# Shaping a minibinder for a cupin domain

The target is an (S)-ureidoglycine aminohydrolase cupin domain-containing protein from Alphaproteobacteria: MVGEPKHRTWNVEDDGEGTYAGLWESTPGEWRIEYDEWEFCHIISGEGTVTHDDGTTLRYGPGDAFVLRPGFRGTWRVDLTTRKHYVIRT

We start from this 66-residue minibinder: SNSFFIFLKGFTKEAWNSFSESEKKFYVKAVMAESEEDFEEFAEQMKENDEELYEAFMEVYEEVKQ

This is the structural model for those sequences.
């Protein structure tokens, strides 16, 4: 991992059946992500890059949205503090 | 077609329509946790991009607001 990103999550909602939604924020840094769940991400502010182990890369900025599907393995890099809205389906 | 990424150009009708009813309510509640100014900006951008989506979102908003 690169840097010391600080992650915050707040206002988490769940239905007791594995569905979650909320807000997430991270300061700059880079870390490995391994998803066994489905997650919708809508970027509110910030800039960064999500890279899959196969080399496929997503550069995001404010307003961008994307889904990470079960089985995703790669890295998340935050260049400017990122805030997002999310829905997680387990 | 089996991509681990799905790229969307902003919050779209396709994303919204992929949500279950529960997920729609939860997502609206998450957006409501923003400051009033940030919520209003989010909603205005949605309306400018897709008024039908905005109306659907706001219908759920009125339901959960109560």
């Amino acid at each position: 991992m690169v840097g010391e990103p600080k992650h915050r999550t707040w206002n988490v909602e769940d239905d007791g059946e594995g569905t979650y939604a909320g807000l997430w924020e991270s300061t700059p840094g880079e870390w490995r992500i391994e998803y066994d769940e489905w997650e919708f991400c809508h970027i509110i502010s910030g800039e960064g890059t999500v890279t899959h182990d196969d080399g496929t890369t997503l550069r995001y900025g404010p307003g961008d949205a994307f889904v990470l599907r079960p089985g995703f393995r790669g890295t998340w890099r935050v260049d400017l503090t990122t805030r997002k809205h999310y829905v997680i389906r387990t | 077609s089996n991509s681990f990424f799905i790229f969307l150009k902003g919050f779209t009708k396709e994303a919204w329509n992929s949500f279950s009813e529960s997920e729609k309510k939860f997502y609206v509640k998450a957006v409501m946790a923003e400051s009033e100014e940030d919520f209003e900006e989010f909603a205005e951008q949605m309306k400018e991009n897709d008024e039908e989506l905005y109306e659907a979102f706001m219908e759920v908003y009125e339901e959960v607001k109560q």

The site lies mostly on the target's β-strands. It offers hydrophobic side chains such as Phe40, Leu58 and Val87, histidines such as His42 and His85, and charged residues including Glu13, Arg83 and Arg89. All the structures and outcomes we discuss are computed predictions, and real binding may differ.

## E23K

We begin by turning binder Glu23, in the second helix, into lysine, and the mutant underperforms the starting design in silico. The change reverses a charge, but neither design can be placed reliably on the target, so contacts cannot explain the result.

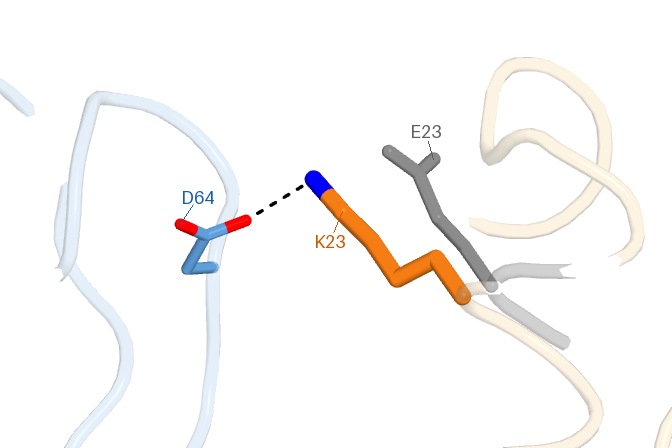
E23K near target Asp64, with the old binder laid onto the new pose; the old side chain is gray, the new one orange and target residues blue. These views use one predicted model apiece and draw its polar contacts as dashes; only those that persist from model to model count as bonds in the text.

## F4Y

Next, binder loop residue Phe4 becomes tyrosine, which is predicted to be beneficial. Where the placement was uncertain, we now have a well-defined complex. Tyr4 rests against target His52, Pro70, Gly71 and Phe72, and its backbone hydrogen-bonds to that of target Arg69. A ring with a polar tip may suit this partly polar patch, although no bond to the hydroxyl appears. We carry F4Y forward.

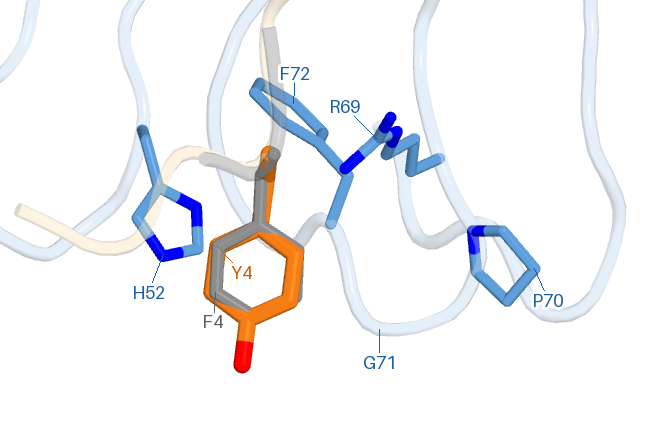
F4Y among target His52, Arg69, Pro70, Gly71 and Phe72.

## E23M + A30N

Changing Glu23 to methionine and Ala30 to asparagine in the binder's second helix is predicted to be highly damaging. Glu23 forms a salt bridge with target Arg89, and Ala30 lies against target Ala21 and Gly22, whereas the mutant has no dependable placement. Either the lost charge or a polar amide in a nonpolar spot could be responsible.

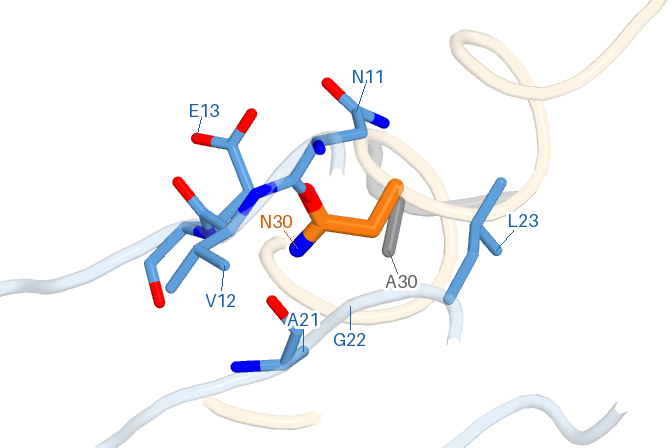
A30N near target Val12, Ala21, Gly22 and Leu23, with the mutant laid onto the earlier design's pose.

## E34M

With methionine replacing Glu34 in a binder loop, the mutant is far inferior by the score. The glutamate touches target Leu23, forms a salt bridge with Arg83 and hydrogen-bonds to His85. Methionine cannot reproduce those polar interactions, which probably explains why the complex becomes uncertain.

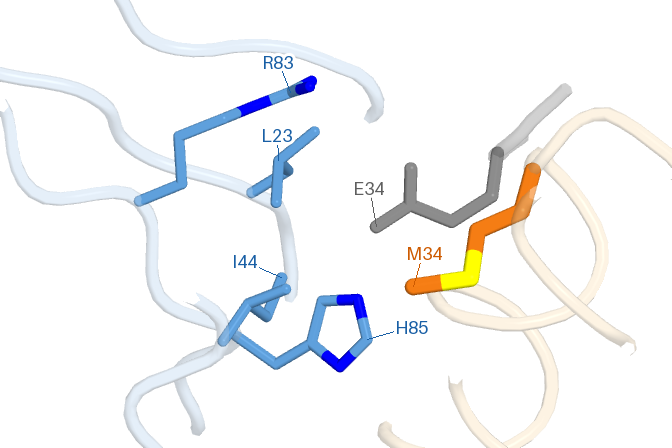
E34M beside target Leu23, Ile44, Arg83 and His85.

## S18Q

Glutamine in place of Ser18, in the binder's first helix, is predicted to be neutral. Serine only grazes target Arg89, whereas Gln18 makes a backbone hydrogen bond to it. Elsewhere, binder Ala15 and Glu34 lose their packing with target Phe40 and His85, respectively, perhaps offsetting that gain. The best design so far still carries only F4Y.

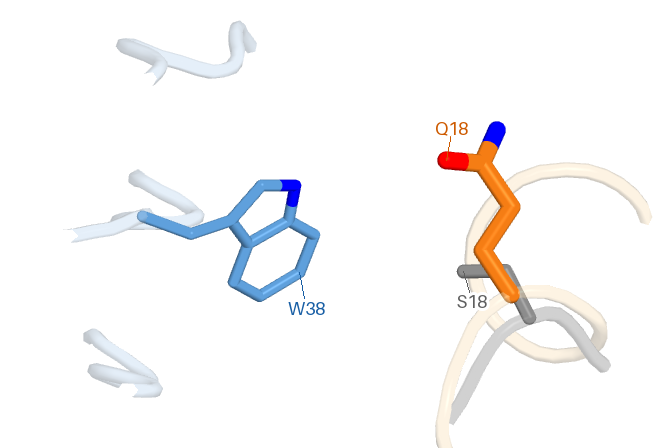
S18Q shown with target Trp38.

## F11L + F26Y + Y27F

Here binder loop residue Phe11 becomes leucine, while Phe26 and Tyr27 in the second helix trade identities. The mutant underperforms in silico, and its position on the target is unresolved. Before the changes, Phe11 touches target Phe40 and His42, Phe26 covers target Glu13 to Asp15, and Tyr27 hydrogen-bonds to target His42. Losing that tyrosine's hydroxyl may matter, but we cannot separate the changes.

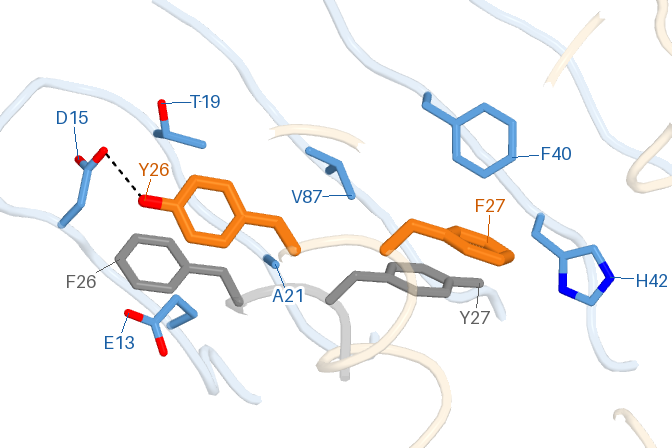
F26Y + Y27F with target Glu13, Asp15, Thr19, Phe40, His42 and Val87.

## Y4F + A33D

Returning binder Tyr4 to phenylalanine while changing second-helix Ala33 to aspartate is predicted to be strongly deleterious. No reliable complex remains. The reversion undoes our earlier gain beside target His52 and Phe72, so it is a natural suspect, though a new charge where alanine meets target Asn11 could contribute.

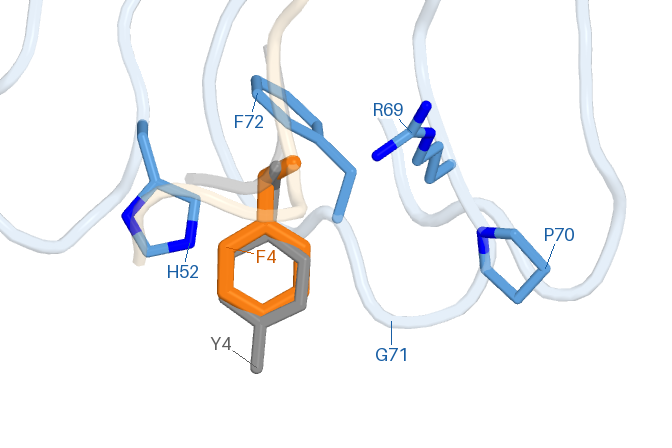
Y4F among target His52, Arg69, Pro70, Gly71 and Phe72.

## F26M + Y27G

Methionine for Phe26 and glycine for Tyr27, both in the binder's second helix, are predicted to be severely damaging together. The original rings span the target from Glu13 and Thr19 to Phe40 and Val87, and without them the binder's placement is unclear. Lost packing is a plausible cause, and glycine may also loosen the helix.

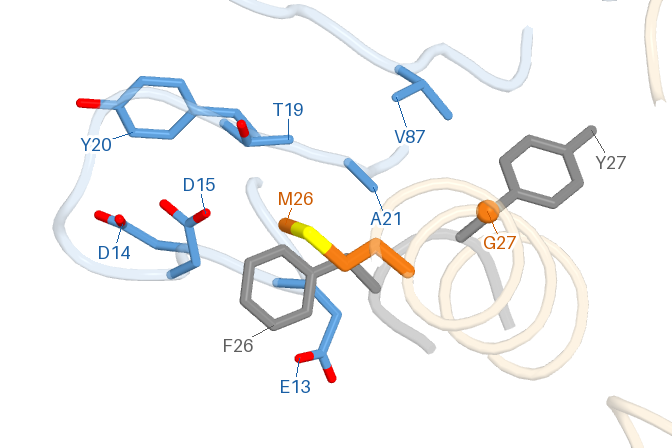
F26M + Y27G with target Glu13, Asp14, Asp15, Thr19, Ala21 and Val87.

## L8N

Binder loop residue Leu8 now becomes asparagine, and the mutant underperforms by a wide margin in silico. Leucine sits against target Phe40 and Ala65, sharing a main-chain hydrogen bond with the latter. With asparagine, the binder has no settled position. The backbone groups are still available, so the likely loss is hydrophobic packing.

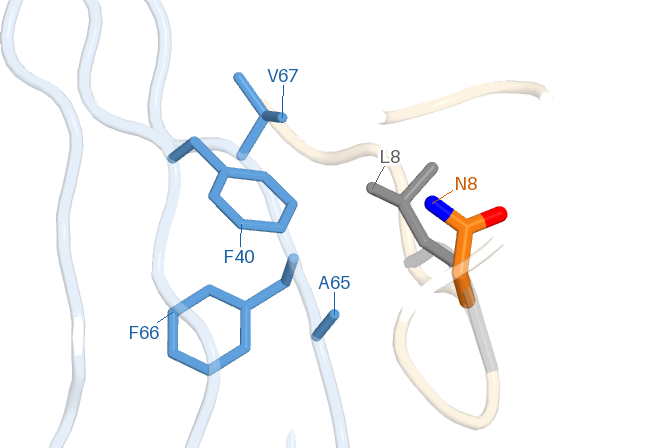
L8N beside target Phe40, Ala65, Phe66 and Val67.

## F11Y + E23L + A33D

This mutant puts tyrosine at binder loop position 11, with leucine at 23 and aspartate at 33 in the second helix. By the score it is far inferior, and its fit to the target is undefined. It adds a hydroxyl near target Phe40 and His42, removes the charge paired with target Arg89, and introduces one by target Asn11. Any of these might hurt.

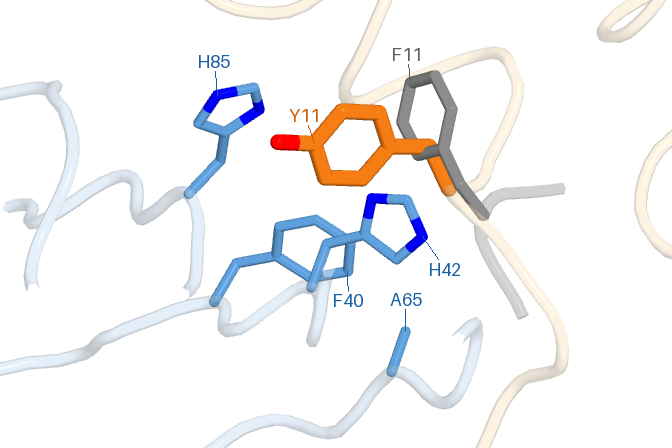
F11Y with target Phe40, His42, Ala65 and His85.

## F7V + F19A + K29R

We shrink Phe7 in the binder's strand to valine and loop residue Phe19 to alanine, and turn second-helix Lys29 into arginine. The combination is predicted to be highly deleterious. Phe7 normally meets target Leu58 and Asp64, Phe19 meets target Phe40 and Val87, and Lys29 touches target Glu13. The mutant yields no trustworthy complex. Since arginine keeps the positive charge, the missing rings seem the likelier cause.

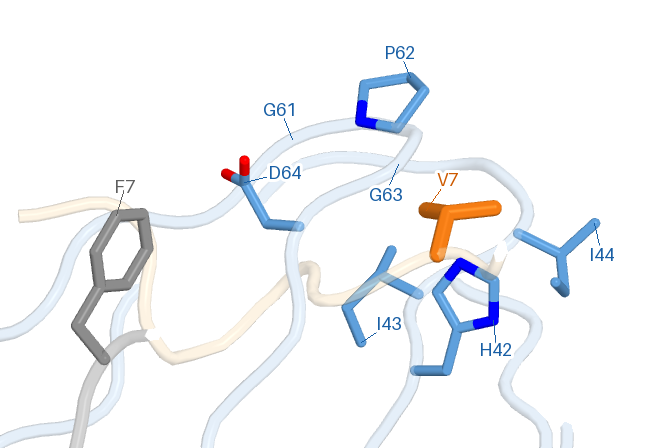
F7V near target His42, Ile44, Gly63 and Asp64, with the mutant laid onto the earlier design's pose.

## G10S

Serine at binder loop position 10 leaves the mutant far inferior by the score. Gly10 only brushes target Gly63, Asp64 and Ala65, so its contacts hardly explain why the placement becomes unreliable. Perhaps the loop needs a backbone shape that glycine adopts easily, or has no room for a side chain.

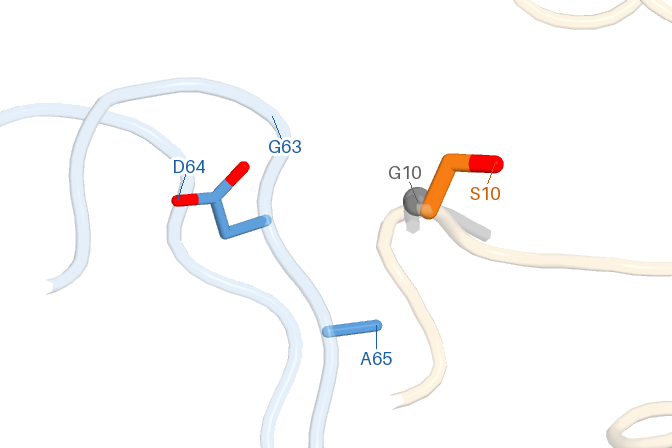
G10S beside target Gly63, Asp64 and Ala65.

## E23W

With tryptophan replacing Glu23 in the binder's second helix, the mutant underperforms in silico. Trp23 keeps contact with target Val87 and reaches Phe40, but the salt bridge to target Arg89 disappears. Binder Phe26 gains a contact, while binder Ala15 and Phe19 lose packing against target Phe40 and Val87, respectively. The bulky ring may displace its neighbours without making up for the charge.

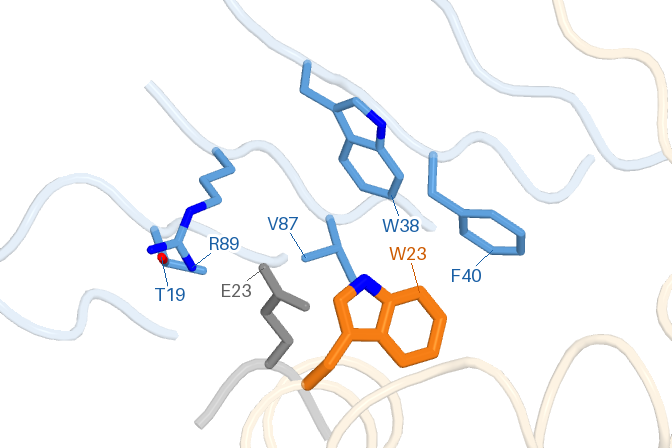
E23W among target Thr19, Trp38, Phe40, Val87 and Arg89.

## A15V + A30V

Now Ala15 in the binder's first helix and Ala30 in its second both become valine, and the mutant outperforms the best design so far in silico. Val15 keeps alanine's contact with target Phe40. Val30 retains target Ala21 and Gly22 and adds Val12, Leu23 and His85. Binder Tyr27 also gains a hydrogen bond to target His85, although binder Val31 and Glu34 lose packing there.

A somewhat larger nonpolar side chain seems to fill the space at position 30, but neither change is tested alone. Both go forward with F4Y.

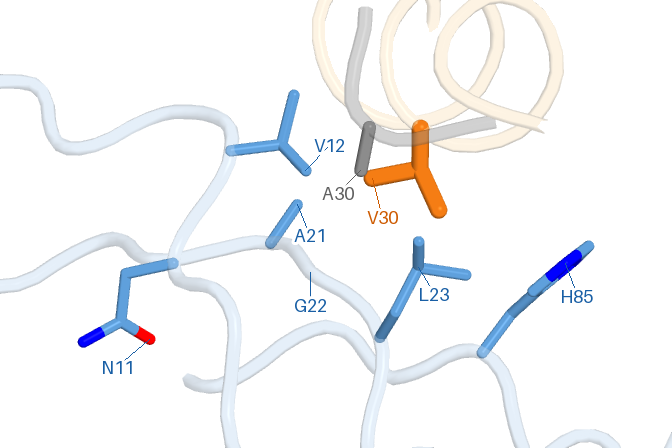
A30V among target Asn11, Val12, Ala21, Gly22, Leu23 and His85.

## F7M + Y27L

Putting methionine at binder strand position 7 and leucine at second-helix position 27 is predicted to be very damaging. Phe7 leans on target Leu58, and Tyr27 hydrogen-bonds to target His42 and His85; the mutant cannot be positioned with any certainty. Both replacements are hydrophobic, which suggests that ring shape, the hydroxyl, or both matter here.

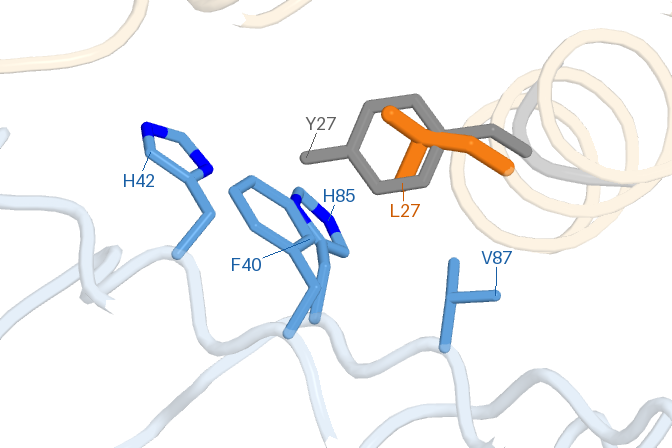
Y27L with target Phe40, His42, His85 and Val87.

## F26R + E34N

Arginine replaces Phe26 in the binder's second helix, asparagine replaces loop residue Glu34, and the result is inferior by the score. Arg26 forms a salt bridge with target Glu13 and a hydrogen bond to the backbone of target Asp14, but gives up the ring's packing against target Thr19 and Ala21. Asn34 hydrogen-bonds to target Arg83 and His85, without glutamate's salt bridge or its contact with target Leu23. Apparently the new polar contacts do not repay the combined losses.

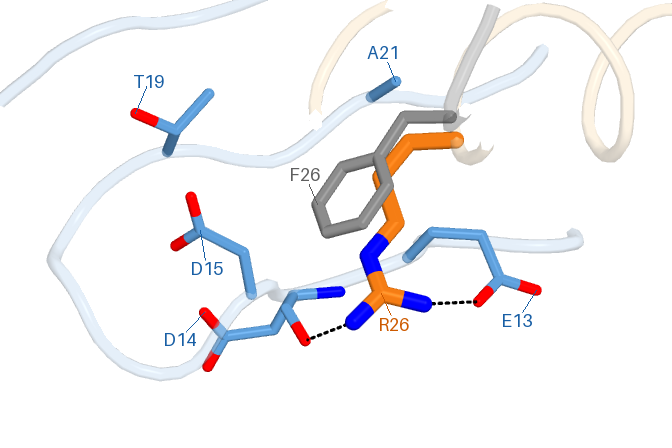
F26R beside target Glu13, Asp14, Asp15, Thr19 and Ala21.

## S3E + I6V + S18Q

Binder loop residue Ser3 becomes glutamate, strand residue Ile6 becomes valine, and first-helix Ser18 becomes glutamine. Together they are predicted to be highly advantageous. Glu3 only skims target Arg69, where serine has a backbone hydrogen bond. Val6 keeps the main-chain bond to target Val67 and the contact with Arg69, but no longer packs against Val67. Gln18 again makes its backbone bond to target Arg89.

These local contacts do not readily explain so large a gain. Nearby, though, binder Phe5 picks up target Phe66 and binder Phe7 picks up target Thr56, so the strand may sit better. S18Q alone is neutral in an earlier background, which points toward the other changes or the combination. We keep all three.

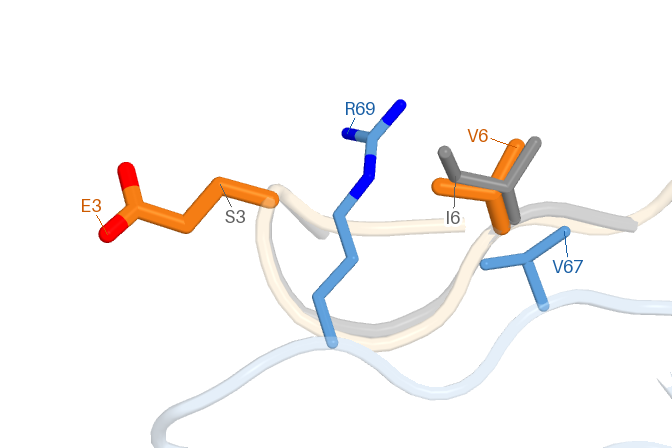
S3E + I6V beside target Val67 and Arg69.

## F11Y

Tyrosine alone in place of binder loop residue Phe11 is predicted to be strongly deleterious. Phenylalanine touches target His42, and tyrosine touches both His42 and Phe40. Binder Phe19 regains target Val87, while binder Phe7 loses target Thr56. These shifts offer no clear explanation, but partly burying a hydroxyl without a partner could be costly.

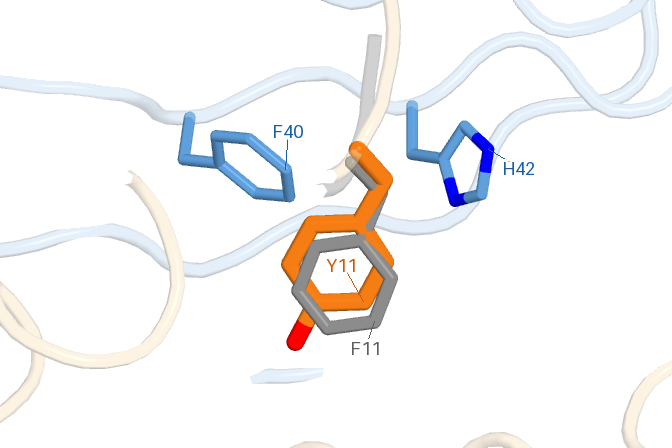
F11Y beside target Phe40 and His42.

## N2K + F7L

With lysine at binder loop position 2 and leucine at strand position 7, the mutant underperforms badly in silico. Asn2 hydrogen-bonds to target Asp54 and Thr56, whereas Lys2 finds no lasting contact, despite the nearby negative charge. Leu7 keeps target Leu58 but loses Thr56, and binder Tyr4, Phe5 and Tyr27 also shed contacts. Together, the changes may loosen the strand's hold.

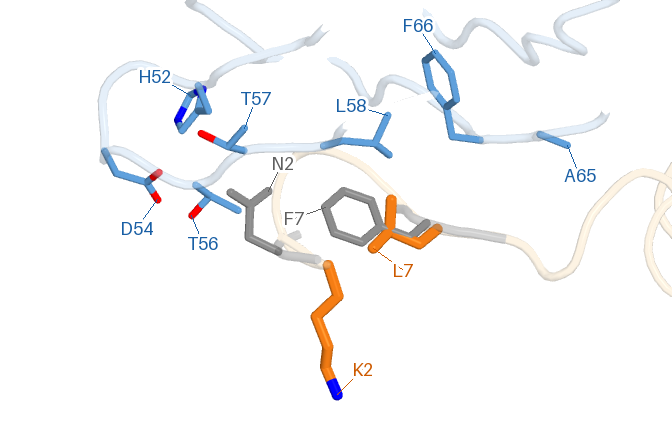
N2K + F7L with target His52, Asp54, Thr56, Leu58 and Phe66.

## S3E + F4Y + I6V + A15V + S18Q + A30V

Our best design overall carries these six changes. It is far superior to the start by the score, and its interface is predicted with confidence.

Here is its sequence: SNEYFVFLKGFTKEVWNQFSESEKKFYVKVVMAESEEDFEEFAEQMKENDEELYEAFMEVYEEVKQ

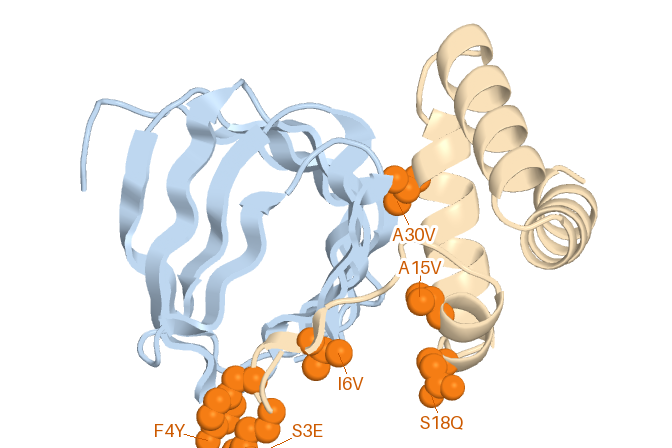
The whole final complex, with the target pale blue, the binder pale orange and side chains that differ from the start as orange spheres.

## What this target wants from a binder

First, the predictions favor a binder segment lying along a target strand, with positions 4, 6 and 8 making backbone hydrogen bonds to target Arg69, Val67 and Ala65. Around these, they favor a hydrogen-bonding asparagine at 2, tyrosine at 4 and hydrophobic leucine at 8. The best design also has a compact valine at 6 between phenylalanines at 5 and 7, although none of these three is tested alone.

Second, they favor nonpolar cover across the sheet. Binder Phe11, Val15, Phe19 and Tyr27 gather around target Phe40 and His42, with the tyrosine hydrogen-bonding to target His42 and His85. Binder Phe26 and Val30 extend that cover over target Ala21. Third, they favor glutamates at binder positions 23 and 34, opposite target Arg89 and Arg83.

They disfavor giving up those charges, making position 8 polar, replacing Gly10 with serine or adding a hydroxyl to Phe11. Every combination that removes an interface ring also fares worse. And an added contact is no guarantee of a predicted gain, so we should always ask what the old side chain is already doing.